Fitting a minibinder to a strand edge in an alpha/beta hydrolase

An exposed beta strand poses a double chemical problem. Its backbone amides and carbonyls need hydrogen-bond partners in the right register, while the nonpolar side chains beside them need cover from water. The target here, an alpha/beta hydrolase from Lactobacillus mulieris (possibly just one domain of it), offers such a strand, flanked by helices and loops. All structures and binding effects described here come from prediction, and none from experiment.

The target sequence is: MKIYIYLHGGPFFILENLNDDPFTQYFNKMLKNVFIINYPVVKRRGGVIDFQYVYQEIERLKIEKTNYELYLIGESYGGYLASLFSKYNLVEKIICISGFVSIKY

The starting binder, of 94 residues, is: SDDDDDEIVVRFAIEVISKGELTIAIISVELNGKKVLELSYLKKSPFTEEAIERLRSVLKKFINEVEGNDLSPEQLEEALLKLLQSILEVILEN

Predicted complex (target, then binder):
């Protein structure tokens, strides 16, 4: 079984309601078992605080969901955070989405 | 006229980089010179030629759906979302 961990891009602050993010809505419709990590969006010093937050959440998820493969998906800044995990053995695959334009605006 | 200028031209690129156990695929799509989709994905095993050909097939299908039709903005966004889903299905299967 697979869990898709999603790291949002903009906005430049923690989301009050994760369902307000359009990309989160699209992934919830396209994929099953989506787990969204609402990292604090501190960005300073290469995003080390955000990375540590995500790292801790992934480790917790591995303990709680031992029979699942974990896939990491990030958009924009969240894609950058996801790429930092390439040197660790926490997730099976990493997908970085650097561009996707909503045609509505 | 605005009607004559509404035609959409699609371009795409797939780049695969292998370094040791890590494989990086970069997929990009442009509409009328604007990049509307770009993703990179990283895995610890090589892509098969079959997976790459499936990606090309998905992208060519998208081109045929967009360039050959007069799509509304809503229809075009739906086509882009279907394209993203199709790309994800190929890369997550491998």
């Amino acid at each position: 079984m697979k869990i898709y961990i999603y790291l949002h891009g903009g906005p430049f602050f923690i989301l009050e309601n994760l369902n307000d993010d359009p990309f989160t809505q699209y992934f919830n419709k396209m994929l099953k078992n989506v787990f969204i990590i609402n990292y604090p969006v501190v960005k300073r010093r290469g995003g080390v605080i955000d990375f540590q937050y995500v790292y801790q959440e992934i480790e917790r998820l591995k303990i709680e969901k031992t029979n699942y493969e974990l896939y990491l998906i990030g958009e924009s800044y969240g894609g950058y955070l996801a790429s930092l995990f390439s040197k660790y053995n926490l997730v099976e695959k990493i997908i970085c989405i650097s561009g996707f334009v909503s045609i509505k605006y | 006229s605005d009607d004559d200028d509404d035609e959409i031209v699609v371009r795409f690129a797939i780049e695969v980089i292998s370094k040791g156990e890590l494989t990086i695929a970069i997929i990009s799509v442009e509409l009328n010179g604007k990049k509307v989709l770009e993703l990179s994905y990283l895995k610890k095993s090589p892509f098969t030629e079959e997976a790459i050909e499936r990606l090309r097939s998905v992208l060519k299908k998208f081109i045929n759906e967009v360039e050959g039709n007069d799509l509304s903005p809503e229809q075009l966004e739906e086509a882009l979302l279907k394209l993203l889903q199709s790309i994800l299905e190929v890369i997550l299967e491998n």

The binder's third strand pairs with the target from I94 to V101. Its second helix lies alongside, where leucines 80, 81, 84, 88 and 92 cover a patch formed by the target's Y4, Y26, M30, Y71, I95 and F100. In each round a script makes one or more swaps in the template, the best design so far, and the variant is compared with it.

Round 1 makes the helix swaps E77W and L88Y, and predicted affinity decreases. In the template, E77 hydrogen-bonds to the target's Y26 and rests against K104, while L88 touches the target's I95. The variant has no reliable placement, so its contacts are unknown. Two large rings may crowd the helix face, but their effects cannot be separated.

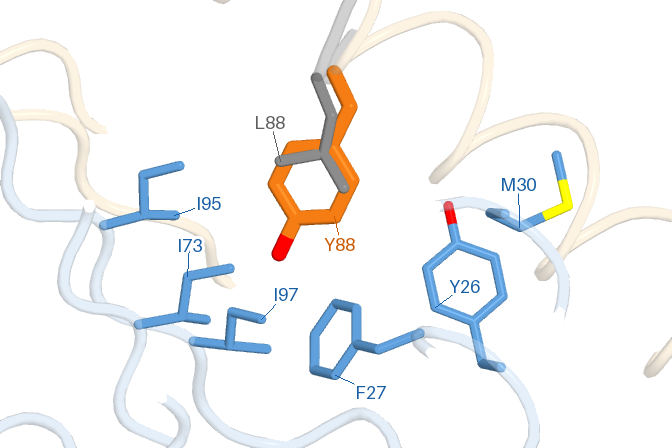
L88Y near the target's Y26, F27, M30 and I95, with the old side chain gray, the new one orange and target residues blue. Dashes in these pictures mark polar contacts in a single prediction; only those that persist from model to model count as bonds in the text.

Round 2 combines E77R, L88A and E93R, all in the helix, and comes out behind in the prediction. The binding mode is uncertain. Arginine puts a positive charge near the target's K104, and alanine is probably too short to cover the target's I95. The binder's E93 only grazes the target's K93 to begin with.

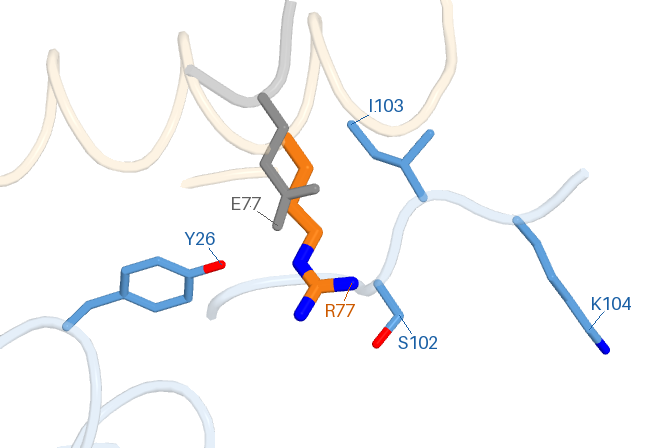
E77R beside the target's Y26, S102, I103 and K104.

Round 3 pairs S40I with E77G, and computed binding goes down, with no dependable arrangement of the chains. Strand residue S40 pairs with the target's C96 through its backbone, which isoleucine could also do. Glycine removes the side chain that reaches the target's Y26 and tends to loosen helices, making it the likelier cause.

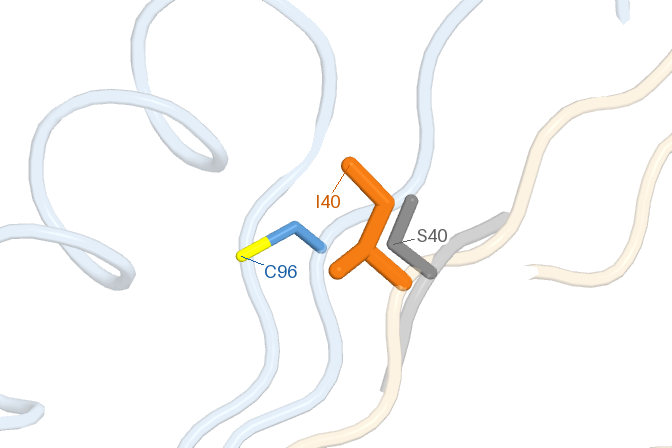
S40I opposite the target's C96.

Round 4, E38Q with E93Q, is predicted to be tolerated, with no gain, so the template stays. On the strand, Q38 keeps the backbone bonds to the target's S98 and G99 but loses the side-chain bond to S98. Binder residue 93 loses its faint contact, while L39 gains the target's I95 and L88 gains F27 and M30. Neither negative charge appears essential.

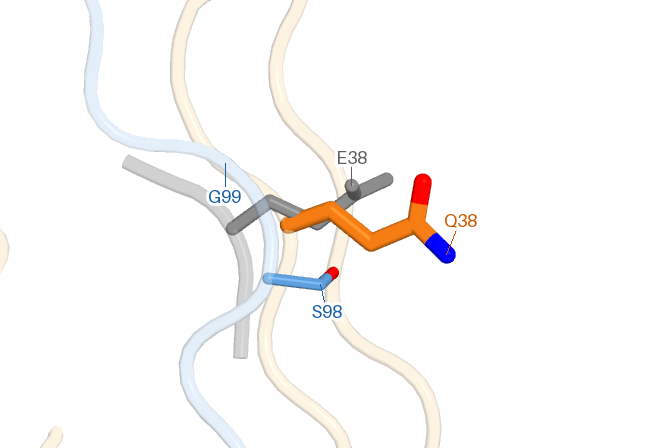
E38Q beside the target's S98 and G99.

Round 5 tests E38W alone, which is predicted to be damaging. The model cannot place this variant with confidence. Since glutamine is accepted here, the lost charge is an unlikely explanation. More plausibly, the rigid indole fits poorly where the strand pairs with the target's S98 and G99.

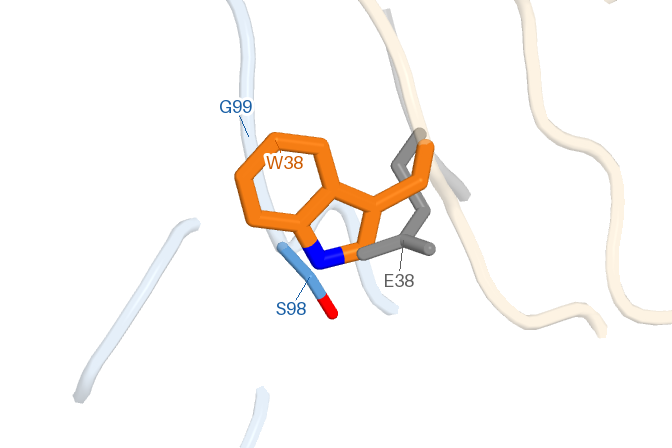
E38W beside the target's S98 and G99.

Round 6 brings L39G, L88M and L92I, together computed to be unfavorable, and the complex is poorly defined. Glycine strips away the side chain touching the target's I97 and is a poor strand former. The other swaps reshape helix residues lying against the target's I95 and, for L92, Y4 and Y71. Any of them could contribute.

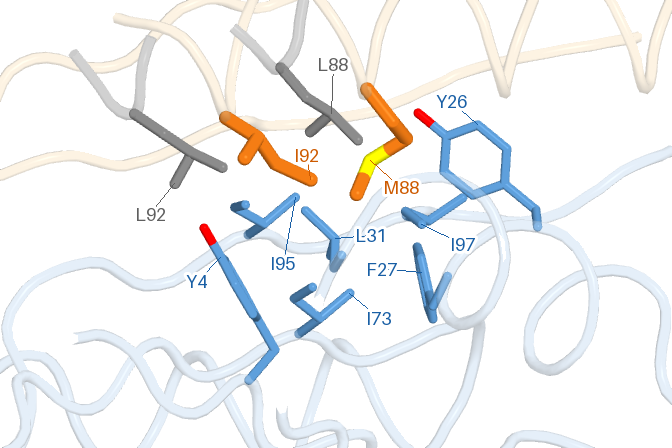
L92I and L88M near the target's Y4, F27, I95 and I97.

Round 7 makes the single strand swap L42M, and predicted affinity increases. Like leucine, methionine pairs its backbone with the target's I94, but its side chain also packs against I94 and the target's helix residue S83. Its longer, flexible reach probably suits this spot. The binder's L88 shifts from the target's I95 to F27 and M30, and the backbones of I91 and L92 release the target's K93. This variant becomes the template.

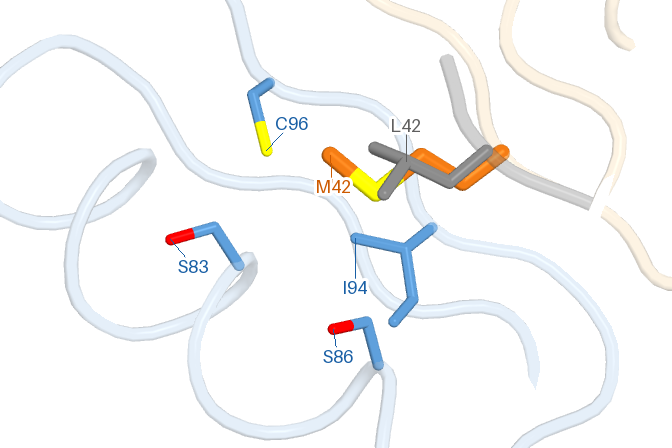
L42M among the target's S83, S86, I94 and C96.

With L37N, E38D and L92W in round 8, computed binding goes down sharply and no trustworthy structure emerges. Asparagine replaces a leucine that covers the target's F100, and tryptophan adds bulk beside the target's Y4, Y71 and I95. Aspartate shortens the side chain that reaches the target's S98. Asparagine and aspartate also favor strands poorly, so the pairing itself may suffer.

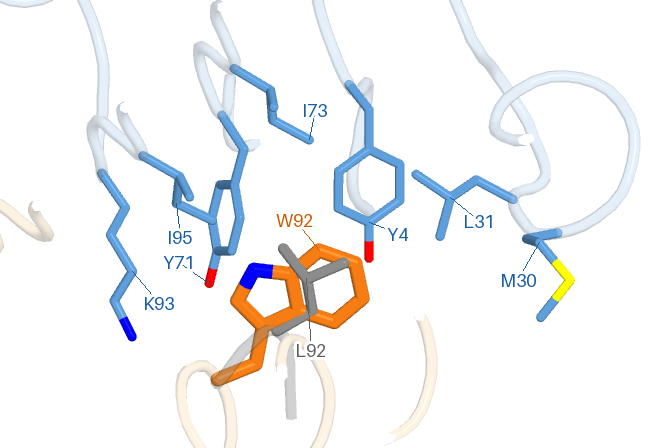
L92W near the target's Y4, Y71, K93 and I95.

Round 9, E38D with L84A, comes out far behind in the prediction, again without a reliable placement. Helix residue L84 lies against the target's F23, Y26 and F100 in the template, and alanine would probably leave a gap among these rings. E38D has now appeared in two large losses, though never alone.

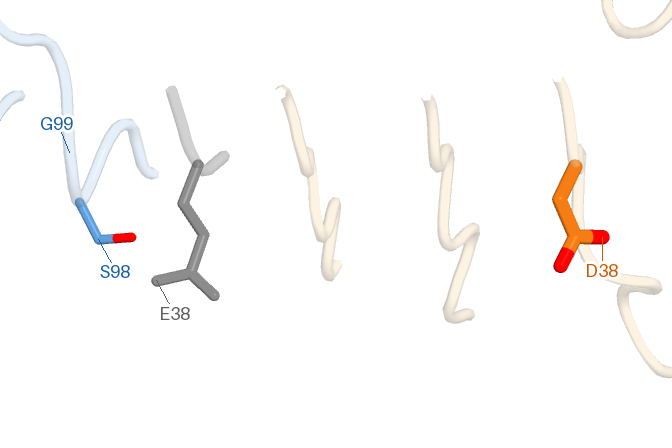
E38D beside the target's S98 and G99, with the variant laid onto the earlier design's pose.

Round 10 tries L81K in the helix, and predicted affinity is essentially unchanged, so the swap is not kept. Leucine sits against the target's Y26 and F100, whereas lysine only brushes them. The position may be exposed enough for the charged tip to stay in water.

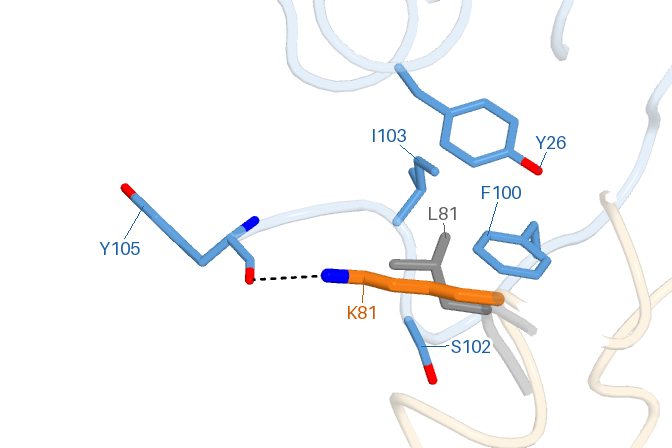
L81K near the target's Y26, F100 and I103.

Round 11 puts L39I and Y41R into the strand, and the pair is computed to be unfavorable. The variant's contacts cannot be read with confidence. In the template, L39 touches the target's I97, while Y41 lies against the target's K93 and I95 and hydrogen-bonds to K93. Arginine may be repelled by that lysine, or isoleucine's branching may fit less well.

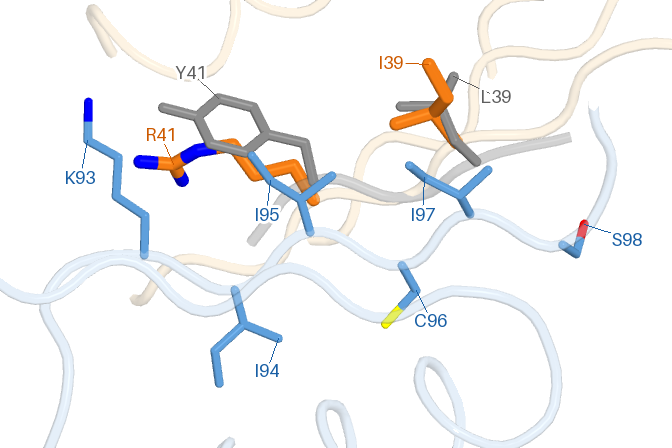
Y41R and L39I along the target's strand from K93 to S98.

Round 12 changes the helix with L80N and L92K, and comes out level in the prediction. N80 still touches the target's F100 and adds I103. K92 gives up the target's Y4, Y71 and I95, and its backbone bonds to K2. The binder's I91 regains the target's K93 and L39 reaches I95, but Y41 leaves I95, M42 leaves S83 and Q85 loses a backbone bond to Y26. The changes may offset one another, and the template stays.

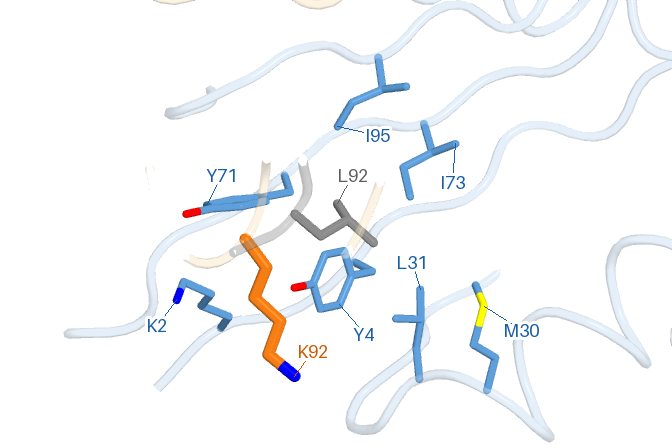
L92K near the target's K2, Y4, Y71 and I95.

Round 13 combines Y41D and E77K and is predicted to be severely damaging, leaving the binding mode unresolved. Aspartate removes the ring lying against the target's K93 and I95, even though its charge might seem to suit the lysine. In this template E77 hydrogen-bonds to the target's S102 and touches K104, so reversing its charge could bring repulsion.

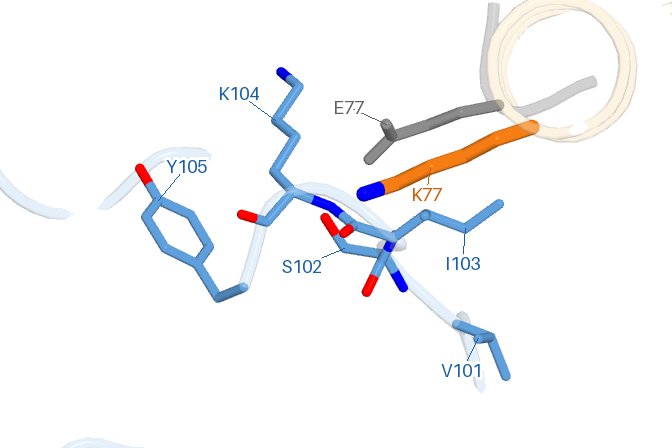
E77K near the target's S102, K104 and Y105, with the variant laid onto the earlier design's pose.

Round 14, E38R with L92A, is predicted to be advantageous and gives the next template. R38 keeps only its backbone pairing with the target's S98. A92 touches the target's K2 in place of Y4, Y71 and I95, and the surrounding contacts shift just as in round 12. A smaller residue may let the helix end settle differently, but the contacts do not clearly explain the gain, and neither swap can claim it alone.

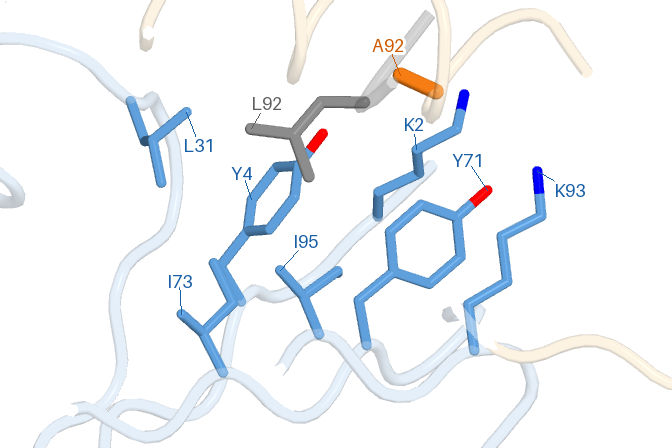
L92A near the target's K2, Y4, Y71 and I95.

Round 15 makes the strand swap K43Q, which is computed to be neutral and is not carried forward. Lysine only skims the target's E92 and K93, whereas glutamine rests against K93 and hydrogen-bonds to it. The binder's Y41 moves its packing from the target's K93 to I95. The new bond may add little because water competes for exposed polar groups.

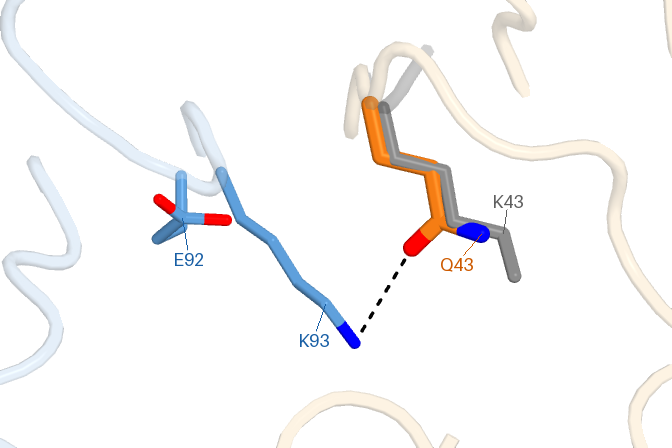
K43Q beside the target's E92 and K93.

In round 16, K43Q returns with the helix swaps E89M and A92L, and predicted affinity decreases. Q43 again bonds to the target's K93, and binder residue 89 has no lasting contact before or after. L92 recovers the target's Y4, Y71 and I95 and bonds to K2 through its backbone, while R38, Y41 and L88 also gain contacts. This fuller interface does not explain the loss. Since K43Q alone is neutral, suspicion falls on the helix swaps.

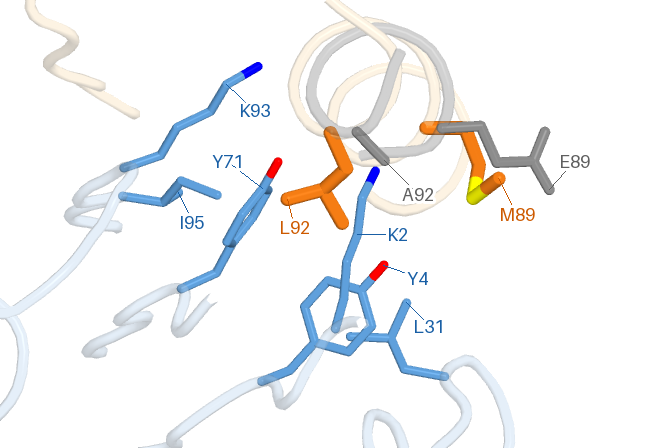
A92L and E89M near the target's K2, Y4, Y71 and I95.

Round 17 introduces T23A, K35E and P73R, and computed binding goes up. Residue 23, on the binder's second strand, stays clear of the target. On the third strand, E35 grazes the target's G99, as lysine did, and also V101. R73 brings the helix into light contact with the target's I103, K104 and Y105, and the binder's K44 gains a bond to the backbone of the target's Y88. These modest changes do not identify a cause. All three swaps enter the template.

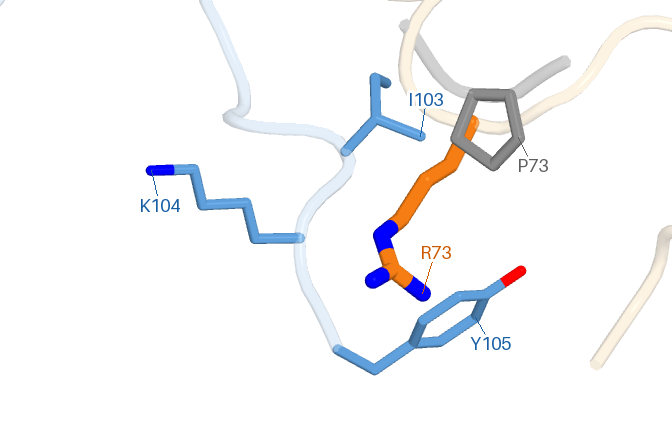
P73R near the target's I103, K104 and Y105.

Round 18 pairs S40I with L80K, and the variant comes out ahead in the prediction, so both are kept. I40 preserves the backbone pairing with the target's C96, and its beta branching may steady the strand. K80 still touches the target's F100 but leaves I103. The binder's M42 regains the target's S83, while Y41 loses its hydrogen bond to the target's K93. The credit cannot be divided, although seeing S40I accepted strengthens the case against E77G in round 3.

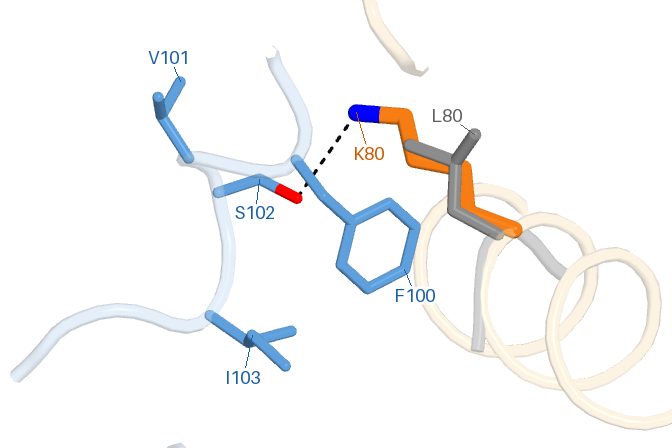
L80K near the target's F100, S102 and I103.

This last template is the best design overall. It carries T23A, K35E, E38R, S40I, L42M, P73R, L80K and L92A, has a confidently modelled interface, and comes out far ahead of the start in the prediction.

Its sequence is: SDDDDDEIVVRFAIEVISKGELAIAIISVELNGKEVLRLIYMKKSPFTEEAIERLRSVLKKFINEVEGNDLSREQLEEAKLKLLQSILEVIAEN

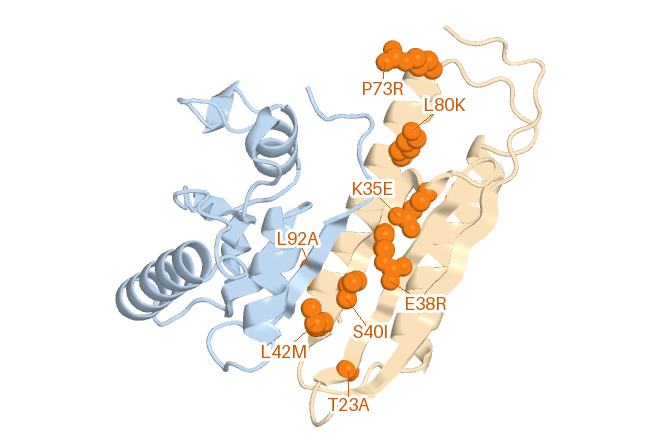
The final complex, with the target pale blue, the binder pale orange and side chains that differ from the start as orange spheres.

For this target, the predictions favor a binder strand whose residues 37, 38, 40 and 42 pair with the target's G99, S98, C96 and I94. Methionine at 42, reaching the target's S83, is the only gain traced to a single swap. Position 38 accepts long, flexible polar side chains of either charge or none, and 40 accepts isoleucine. The favored designs keep L37 against the target's F100, L39 against I95 and I97, Y41 against K93, and K44 bonded to Y88 and N89.

On the helix, the predictions favor keeping glutamate at 77 near the target's S102, leucine at 84 against F27, I97 and F100, and leucine at 88. Every variant altering them falls behind, though always with other swaps present. Q85 and I91 complete the cover over the target's M30 and I95. Positions 80 and 81 tolerate polar side chains, and alanine suffices at 92.

The clearest thing to avoid is tryptophan at 38. On evidence from combined swaps, the predictions also disfavor glycine or aspartate in the pairing strand, asparagine at 37, arginine at 41 and tryptophan at 92. Extra contacts alone do not guarantee higher predicted affinity.